# Fitting a nanobody to maleamate amidohydrolase

The starting design is a 122-residue nanobody that sits across a patch of helices and loops on maleamate amidohydrolase from Actinomycetota.

Target sequence: MHGPMSDTVILVIDMMNTYRHPDAETLIPHVEPIIDPLSRLVSEAHDRDDVELVYVNDNYGDFSAEFSDIVRSALDGERPDLVEPIVPQHGLRLMTKVRHSAFYATPLAYLLTQLKPDRLVLTGQVTEQCVLYTALDAYVRHFPVVIPRDGVAHIDPALGEAALQMMEQNMGAEIIAAADCLP

Starting design: EVQLVESGGGVVQPGRSLRLSCAASGFAIKDHFMHWVRQAPGKGLEWIGNINSLGVKFYNPSLKSLVTISRDDSTNTLYLQMNSLRAEDTAIYYCARGEPVGDTLDGLFESWGKGTLVTVSS

The two are predicted to dock like this:
């Protein structure tokens, strides 16, 4: 069943980040190379009628924060140059989360039931944490998962590679380049 | 101190192309999201698109085939290329600096130009 609704949904996970947390020093070098590919993917998605963009971001324990407050905090953080290129555009779908899966306690599962995408593209951070756990939740709900290798960032390189292997091998995820995500 | 000055508007025939310029002073456009917005007679503001600090462009899907945004960092100038112009593209065109996140266009933008009028008529 394909139509003018949405063939592909792209999730941008936890990219509005102040980089003030203990793991930031180890994480930042792995975020730097994904910003350009991710910004270009997001721009292409915004231009497509058959693609939906959804930003899902941890509220970092502030349950009174609007998504725009989270973005402003990230822009006031340690690396605004890693945030500014990928801030969500006006009018996009924005969700806050509180734990390591974009599905947990969010309206994401409900939204995906309405959109019925053929492909769910997972981007953002951290590869071996929120990305991996979201991929499992997508898999058990029968959403085909795509991971752009240059659109996800890890803290631990060995765990990041292991997470990609588990998503591919155990969850049937397609691991490709960000430039190939939207044919 | 921050100033944005649009130019290049005028009367143009349907089907033709036009390039608008926005000269910026008081800041470096390469460091910000820069936007083009238009307002047709009797209508509200319509976002056209923007360009981020990496040079990546984002467009209103309804206009994406008709417009191209670019910038020249050495002259601190933002451009809007419009092709295959139609009568409904008649509007005042503004450039603006600001963050794209928010519910209203005027609430997002820190600085605006005064606009340049484009009239598409035969």

Numbering runs sequentially along each chain, with no antibody scheme. The binder's CDR2 loop lies against the target helix spanning I35 to D47 and also reaches target E84, P85 and Q89. CDR1 touches E84 too, while CDR3 meets target V87 to H90 and a second helix around V71.

All the effects described here are computed, by predicting structures and assessing their interfaces, and none is measured. Each mutant is made from, and compared with, the best binder so far, the incumbent.

## CDR2 and its neighbouring loops

Adding F to H at position 58 should make binding much weaker. The binder's F58 rests against target V42, S43 and Q89, and with histidine no reliable binding pose emerges. A smaller, more polar ring probably covers this patch poorly.

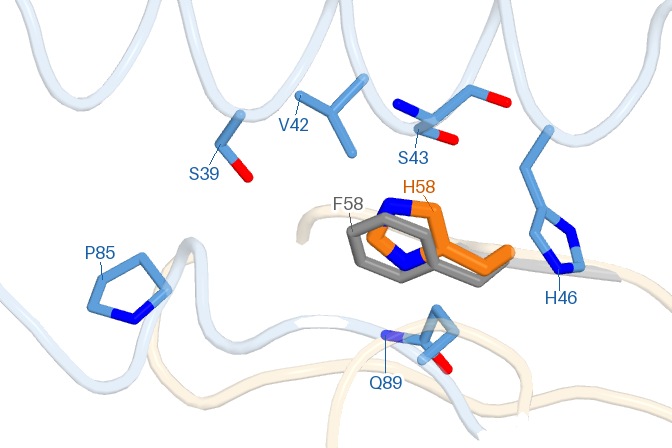
F to H at position 58, overlaid on the earlier pose, with the old side chain gray, the new one orange and target residues, including V42, S43 and Q89, blue. Each close-up shows one of several predicted models, with close polar atoms joined by dashes; the text counts only contacts that most of the models share.

One would expect the mutant with N to F at position 52 and T to Y at position 104 to bind more weakly. The binder's N52 hydrogen-bonds to target S39 and the P85 backbone, while its T104 only grazes target H90. Phenylalanine cannot make those bonds, but the new pose is uncertain and either mutation could contribute.

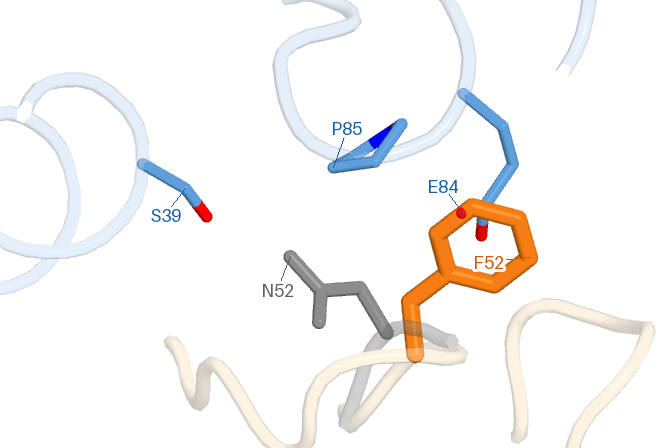
N to F at position 52, overlaid on the earlier pose near target S39, E84 and P85.

With F to H at position 58 and V to E at position 101, the binder's predicted hold loosens sharply. Its V101 had nestled against target S68, V71 and P88, and the mutant has no dependable placement. A charge there may be costly, though histidine alone already does heavy damage.

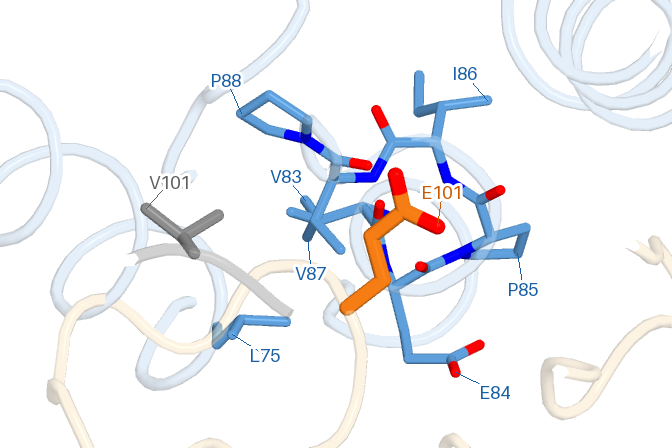
V to E at position 101, overlaid on the earlier pose near target L75, V87 and P88.

The mutant with F to L at position 33, in CDR1, is predicted to bind more tightly, and becomes the incumbent. Leucine still leans on target E84, although the backbone hydrogen bond to it disappears. In CDR3, D103 gains a backbone hydrogen bond to target H90, and V101 leaves target P88. These trades do not clearly explain the gain.

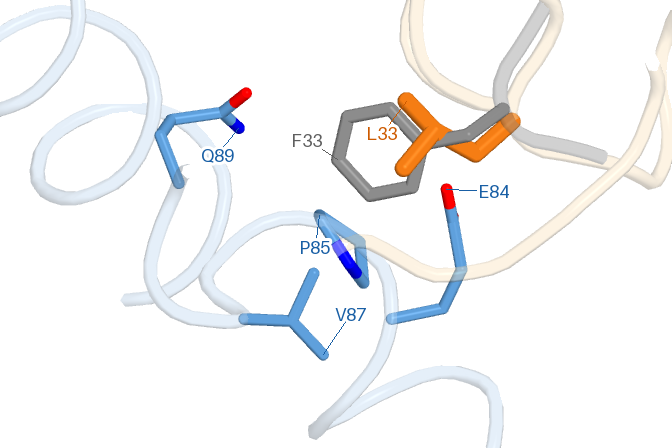
F to L at position 33, beside target E84, P85, V87 and Q89.

D to S at position 103 may leave the binder about equally potent in the model. Serine gives up that backbone bond and merely brushes target H90, suggesting the bond matters little. The incumbent keeps D103.

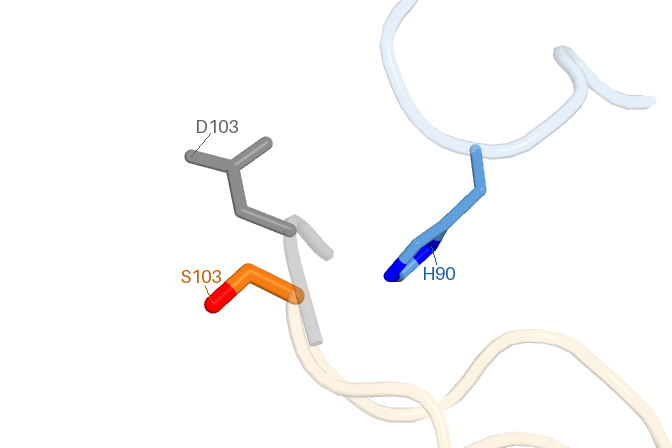
D to S at position 103, beside target H90.

## Along CDR2

The mutant with F to L at position 58 and Y to N at position 59 is expected to lose much of its affinity. In the incumbent, F58 also touches target H46, to which Y59 makes a backbone hydrogen bond. Removing both rings leaves no trustworthy pose, and their effects cannot be separated.

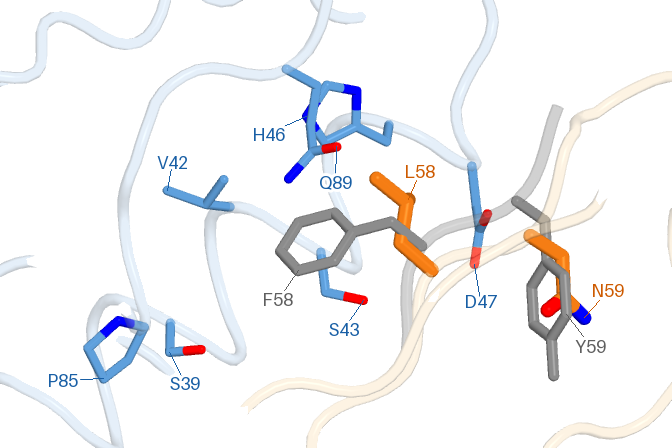
F to L at position 58 and Y to N at position 59, near target V42, S43 and H46.

Introducing N to L at position 52 should weaken binding. Leucine cannot keep the hydrogen bonds to target S39 and P85, and meets E84 and V87 instead. The binder shifts: its W47 moves from target H46 to H90, its L54 leaves target I35 for P80 and D81, and its S53 loses a bond to target E84. N52 seems to hold the loop in register.

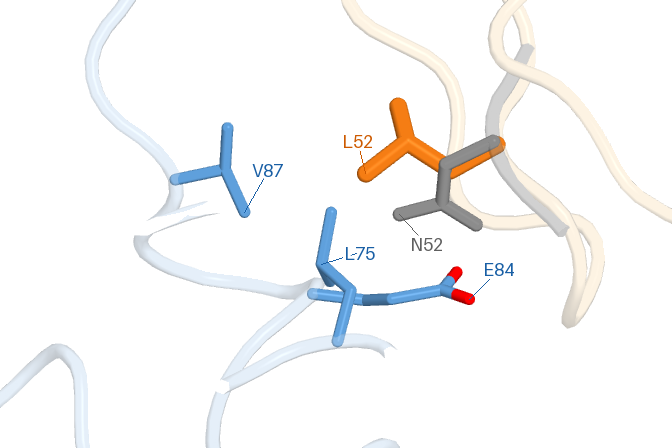
N to L at position 52, with the old binder overlaid on the new pose near target L75, E84 and V87.

One would expect S to N at position 53 to weaken binding greatly. Serine hydrogen-bonds to target E84 through both backbone and side chain, whereas the asparagine mutant cannot be placed with confidence. The longer amide probably does not fit that close arrangement.

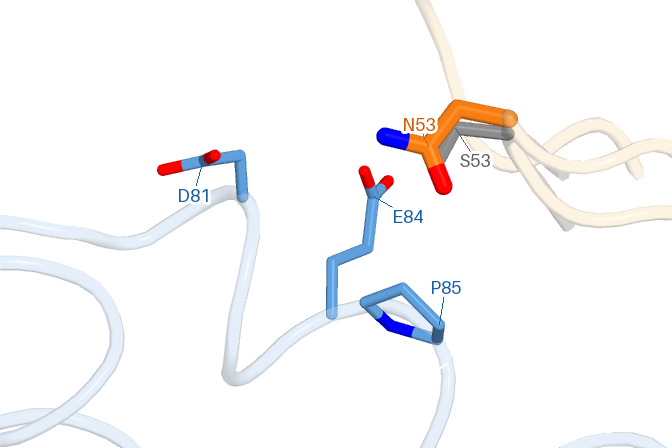
S to N at position 53, near target D81, E84 and P85.

With F to Y at position 58, the modelled grip loosens drastically. Adding just a hydroxyl to the ring that lay against target V42, S43, H46 and Q89 leaves the pose unresolved. The site may lack room or a partner for a polar group, which would also fit the histidine result.

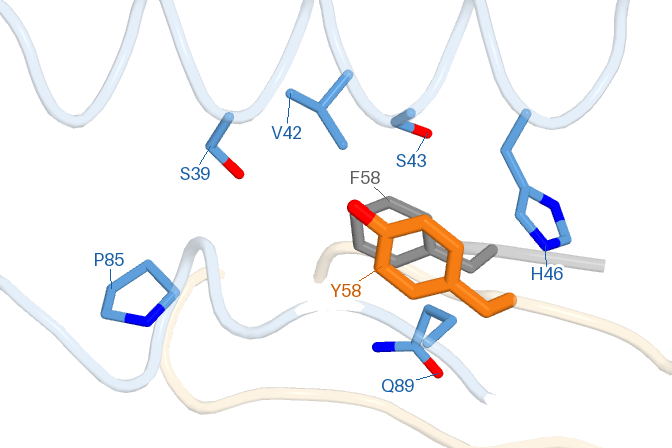
F to Y at position 58, near target V42, S43, H46 and Q89.

The mutant with N to Q at position 52 is predicted to bind far less tightly. Glutamine keeps the amide, yet no convincing pose results. One extra methylene plausibly spoils the geometry of the bonds to target S39 and P85.

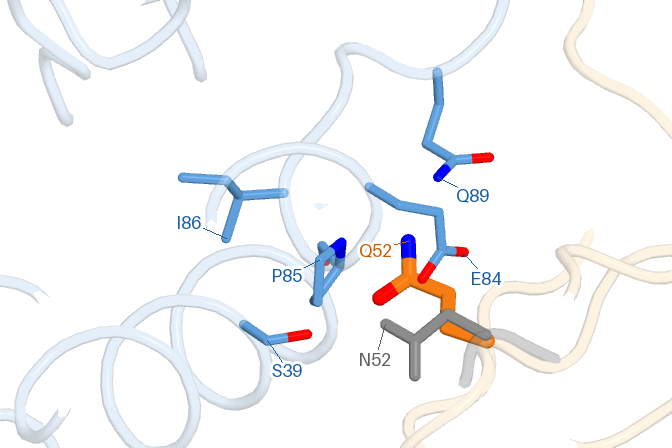
N to Q at position 52, overlaid on the earlier pose near target S39 and P85.

S to D at position 53 with F to Q at position 58 may render the binder far less potent, by prediction. The pose is unreliable, but aspartate would bring a negative charge beside target E84, and glutamine removes the ring from the V42 patch. Either could be responsible.

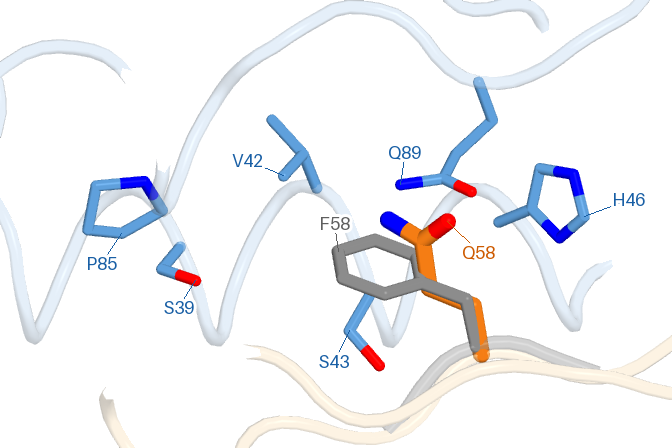
F to Q at position 58, overlaid on the earlier pose near target V42, H46 and Q89.

The mutant with L to Y at position 54 and K to H at position 57 is expected to lose affinity heavily. The binder's L54 had fitted against target I35, D36 and P85, and its K57 backbone had bonded to target S43. No clear pose remains. Tyrosine may crowd the leucine's site, but neither mutation is tested alone.

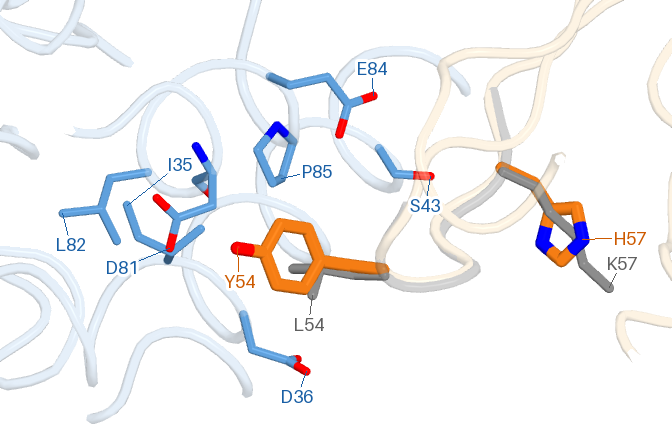
L to Y at position 54 and K to H at position 57, overlaid on the earlier pose near target I35, D36 and S43.

On its own, N to F at position 52 should make binding much weaker. The binder again lacks a credible pose. As with leucine and glutamine, the likely cause is losing a short amide that bridges target S39 and P85.

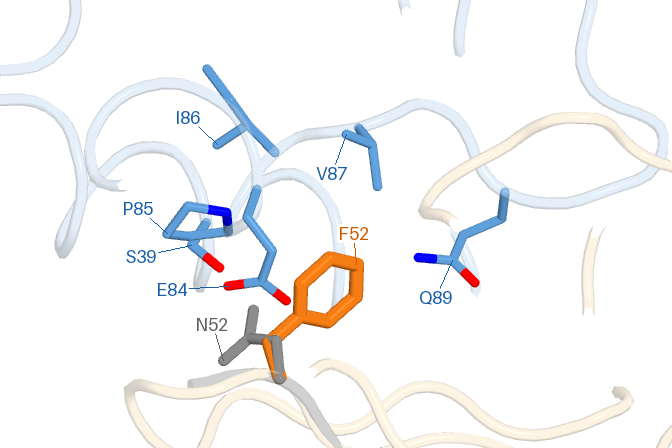
N to F at position 52, overlaid on the earlier pose near target S39, P85 and Q89.

## CDR3 and the helix face around target S39

One would expect the mutant with E to D at position 99 to bind more tightly, and it becomes the incumbent. The binder's E99 touched target L75 but sat near target E84, another negative charge. The shorter aspartate only skims target R72, so reduced repulsion is the likely benefit.

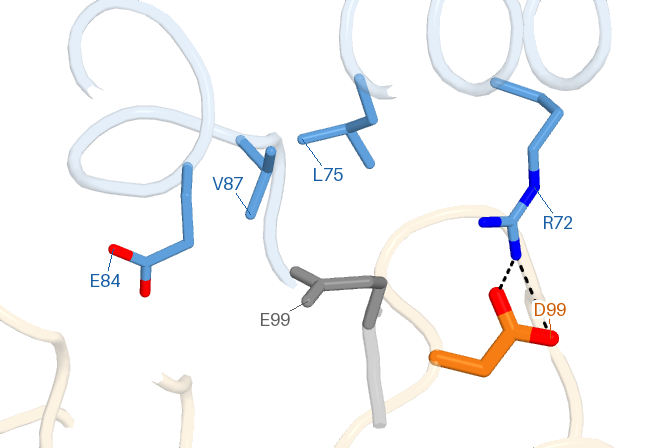
E to D at position 99, near target R72, L75 and E84.

With V to N at position 56, the computed hold loosens. Asparagine keeps valine's contacts with target S39 and R40 and adds a hydrogen bond to S39, while binder K64 gains a salt bridge to target D49. The contacts do not explain the loss, though stripping water from an amide may cost more than the bond repays.

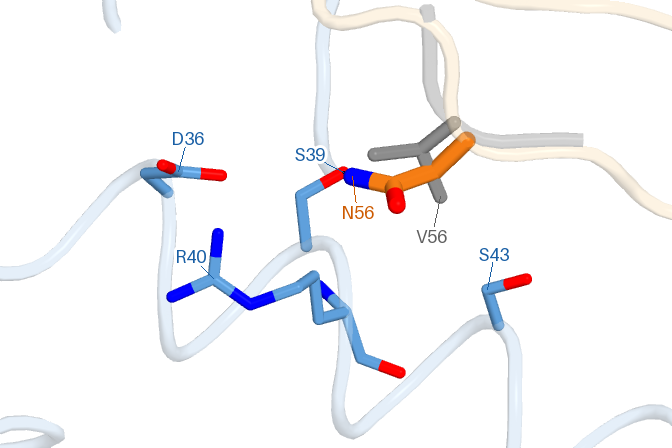
V to N at position 56, beside target D36, S39, R40 and S43.

The mutant with V to Y at position 56 and P to L at position 100 is predicted to bind more tightly, and both mutations are kept. Tyrosine spreads beyond target S39 and R40 to D36 and S43, hydrogen-bonding to D36. Leucine contacts target Q89 where proline touched V87. Neither mutation can take sole credit, and the bridge from binder K64 to target D49, seen here too, was not enough in the previous mutant.

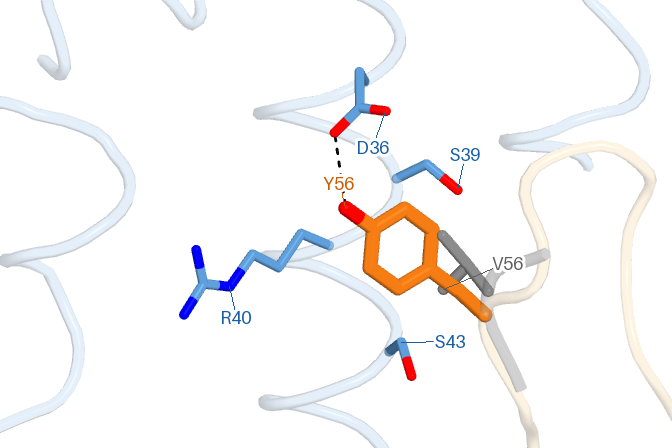
V to Y at position 56, beside target D36, S39, R40 and S43.

## What this surface asks of a binder

The best design overall carries L33, Y56, D99 and L100. It is predicted to bind far better than the start, with moderate confidence in the modelled interface.

Final design: EVQLVESGGGVVQPGRSLRLSCAASGFAIKDHLMHWVRQAPGKGLEWIGNINSLGYKFYNPSLKSLVTISRDDSTNTLYLQMNSLRAEDTAIYYCARGDLVGDTLDGLFESWGKGTLVTVSS

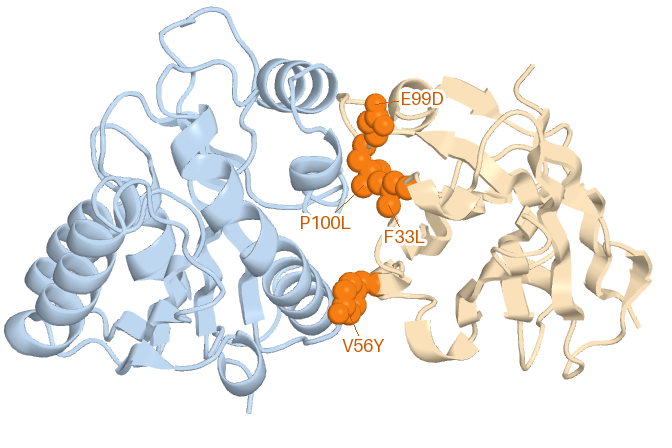
The final complex, with the target pale blue, the binder pale orange and side chains that differ from the start as orange spheres.

The predictions favor an interface carried by a precisely fitted CDR2. They prefer short polar side chains in N52, bridging target S39 and P85, and S53, gripping target E84. They also prefer the plain aromatic ring of F58 against target V42, S43, H46 and Q89 and, less certainly, L54 beside target I35.

Around that core, they favor leucine at binder position 33, the shorter acid at 99, and tyrosine at 56 paired with leucine at 100. They disfavor longer or hydrophobic side chains at 52, a bulkier one at 53, polar rings at 58, asparagine at 56 and, probably, negative charge close to target E84.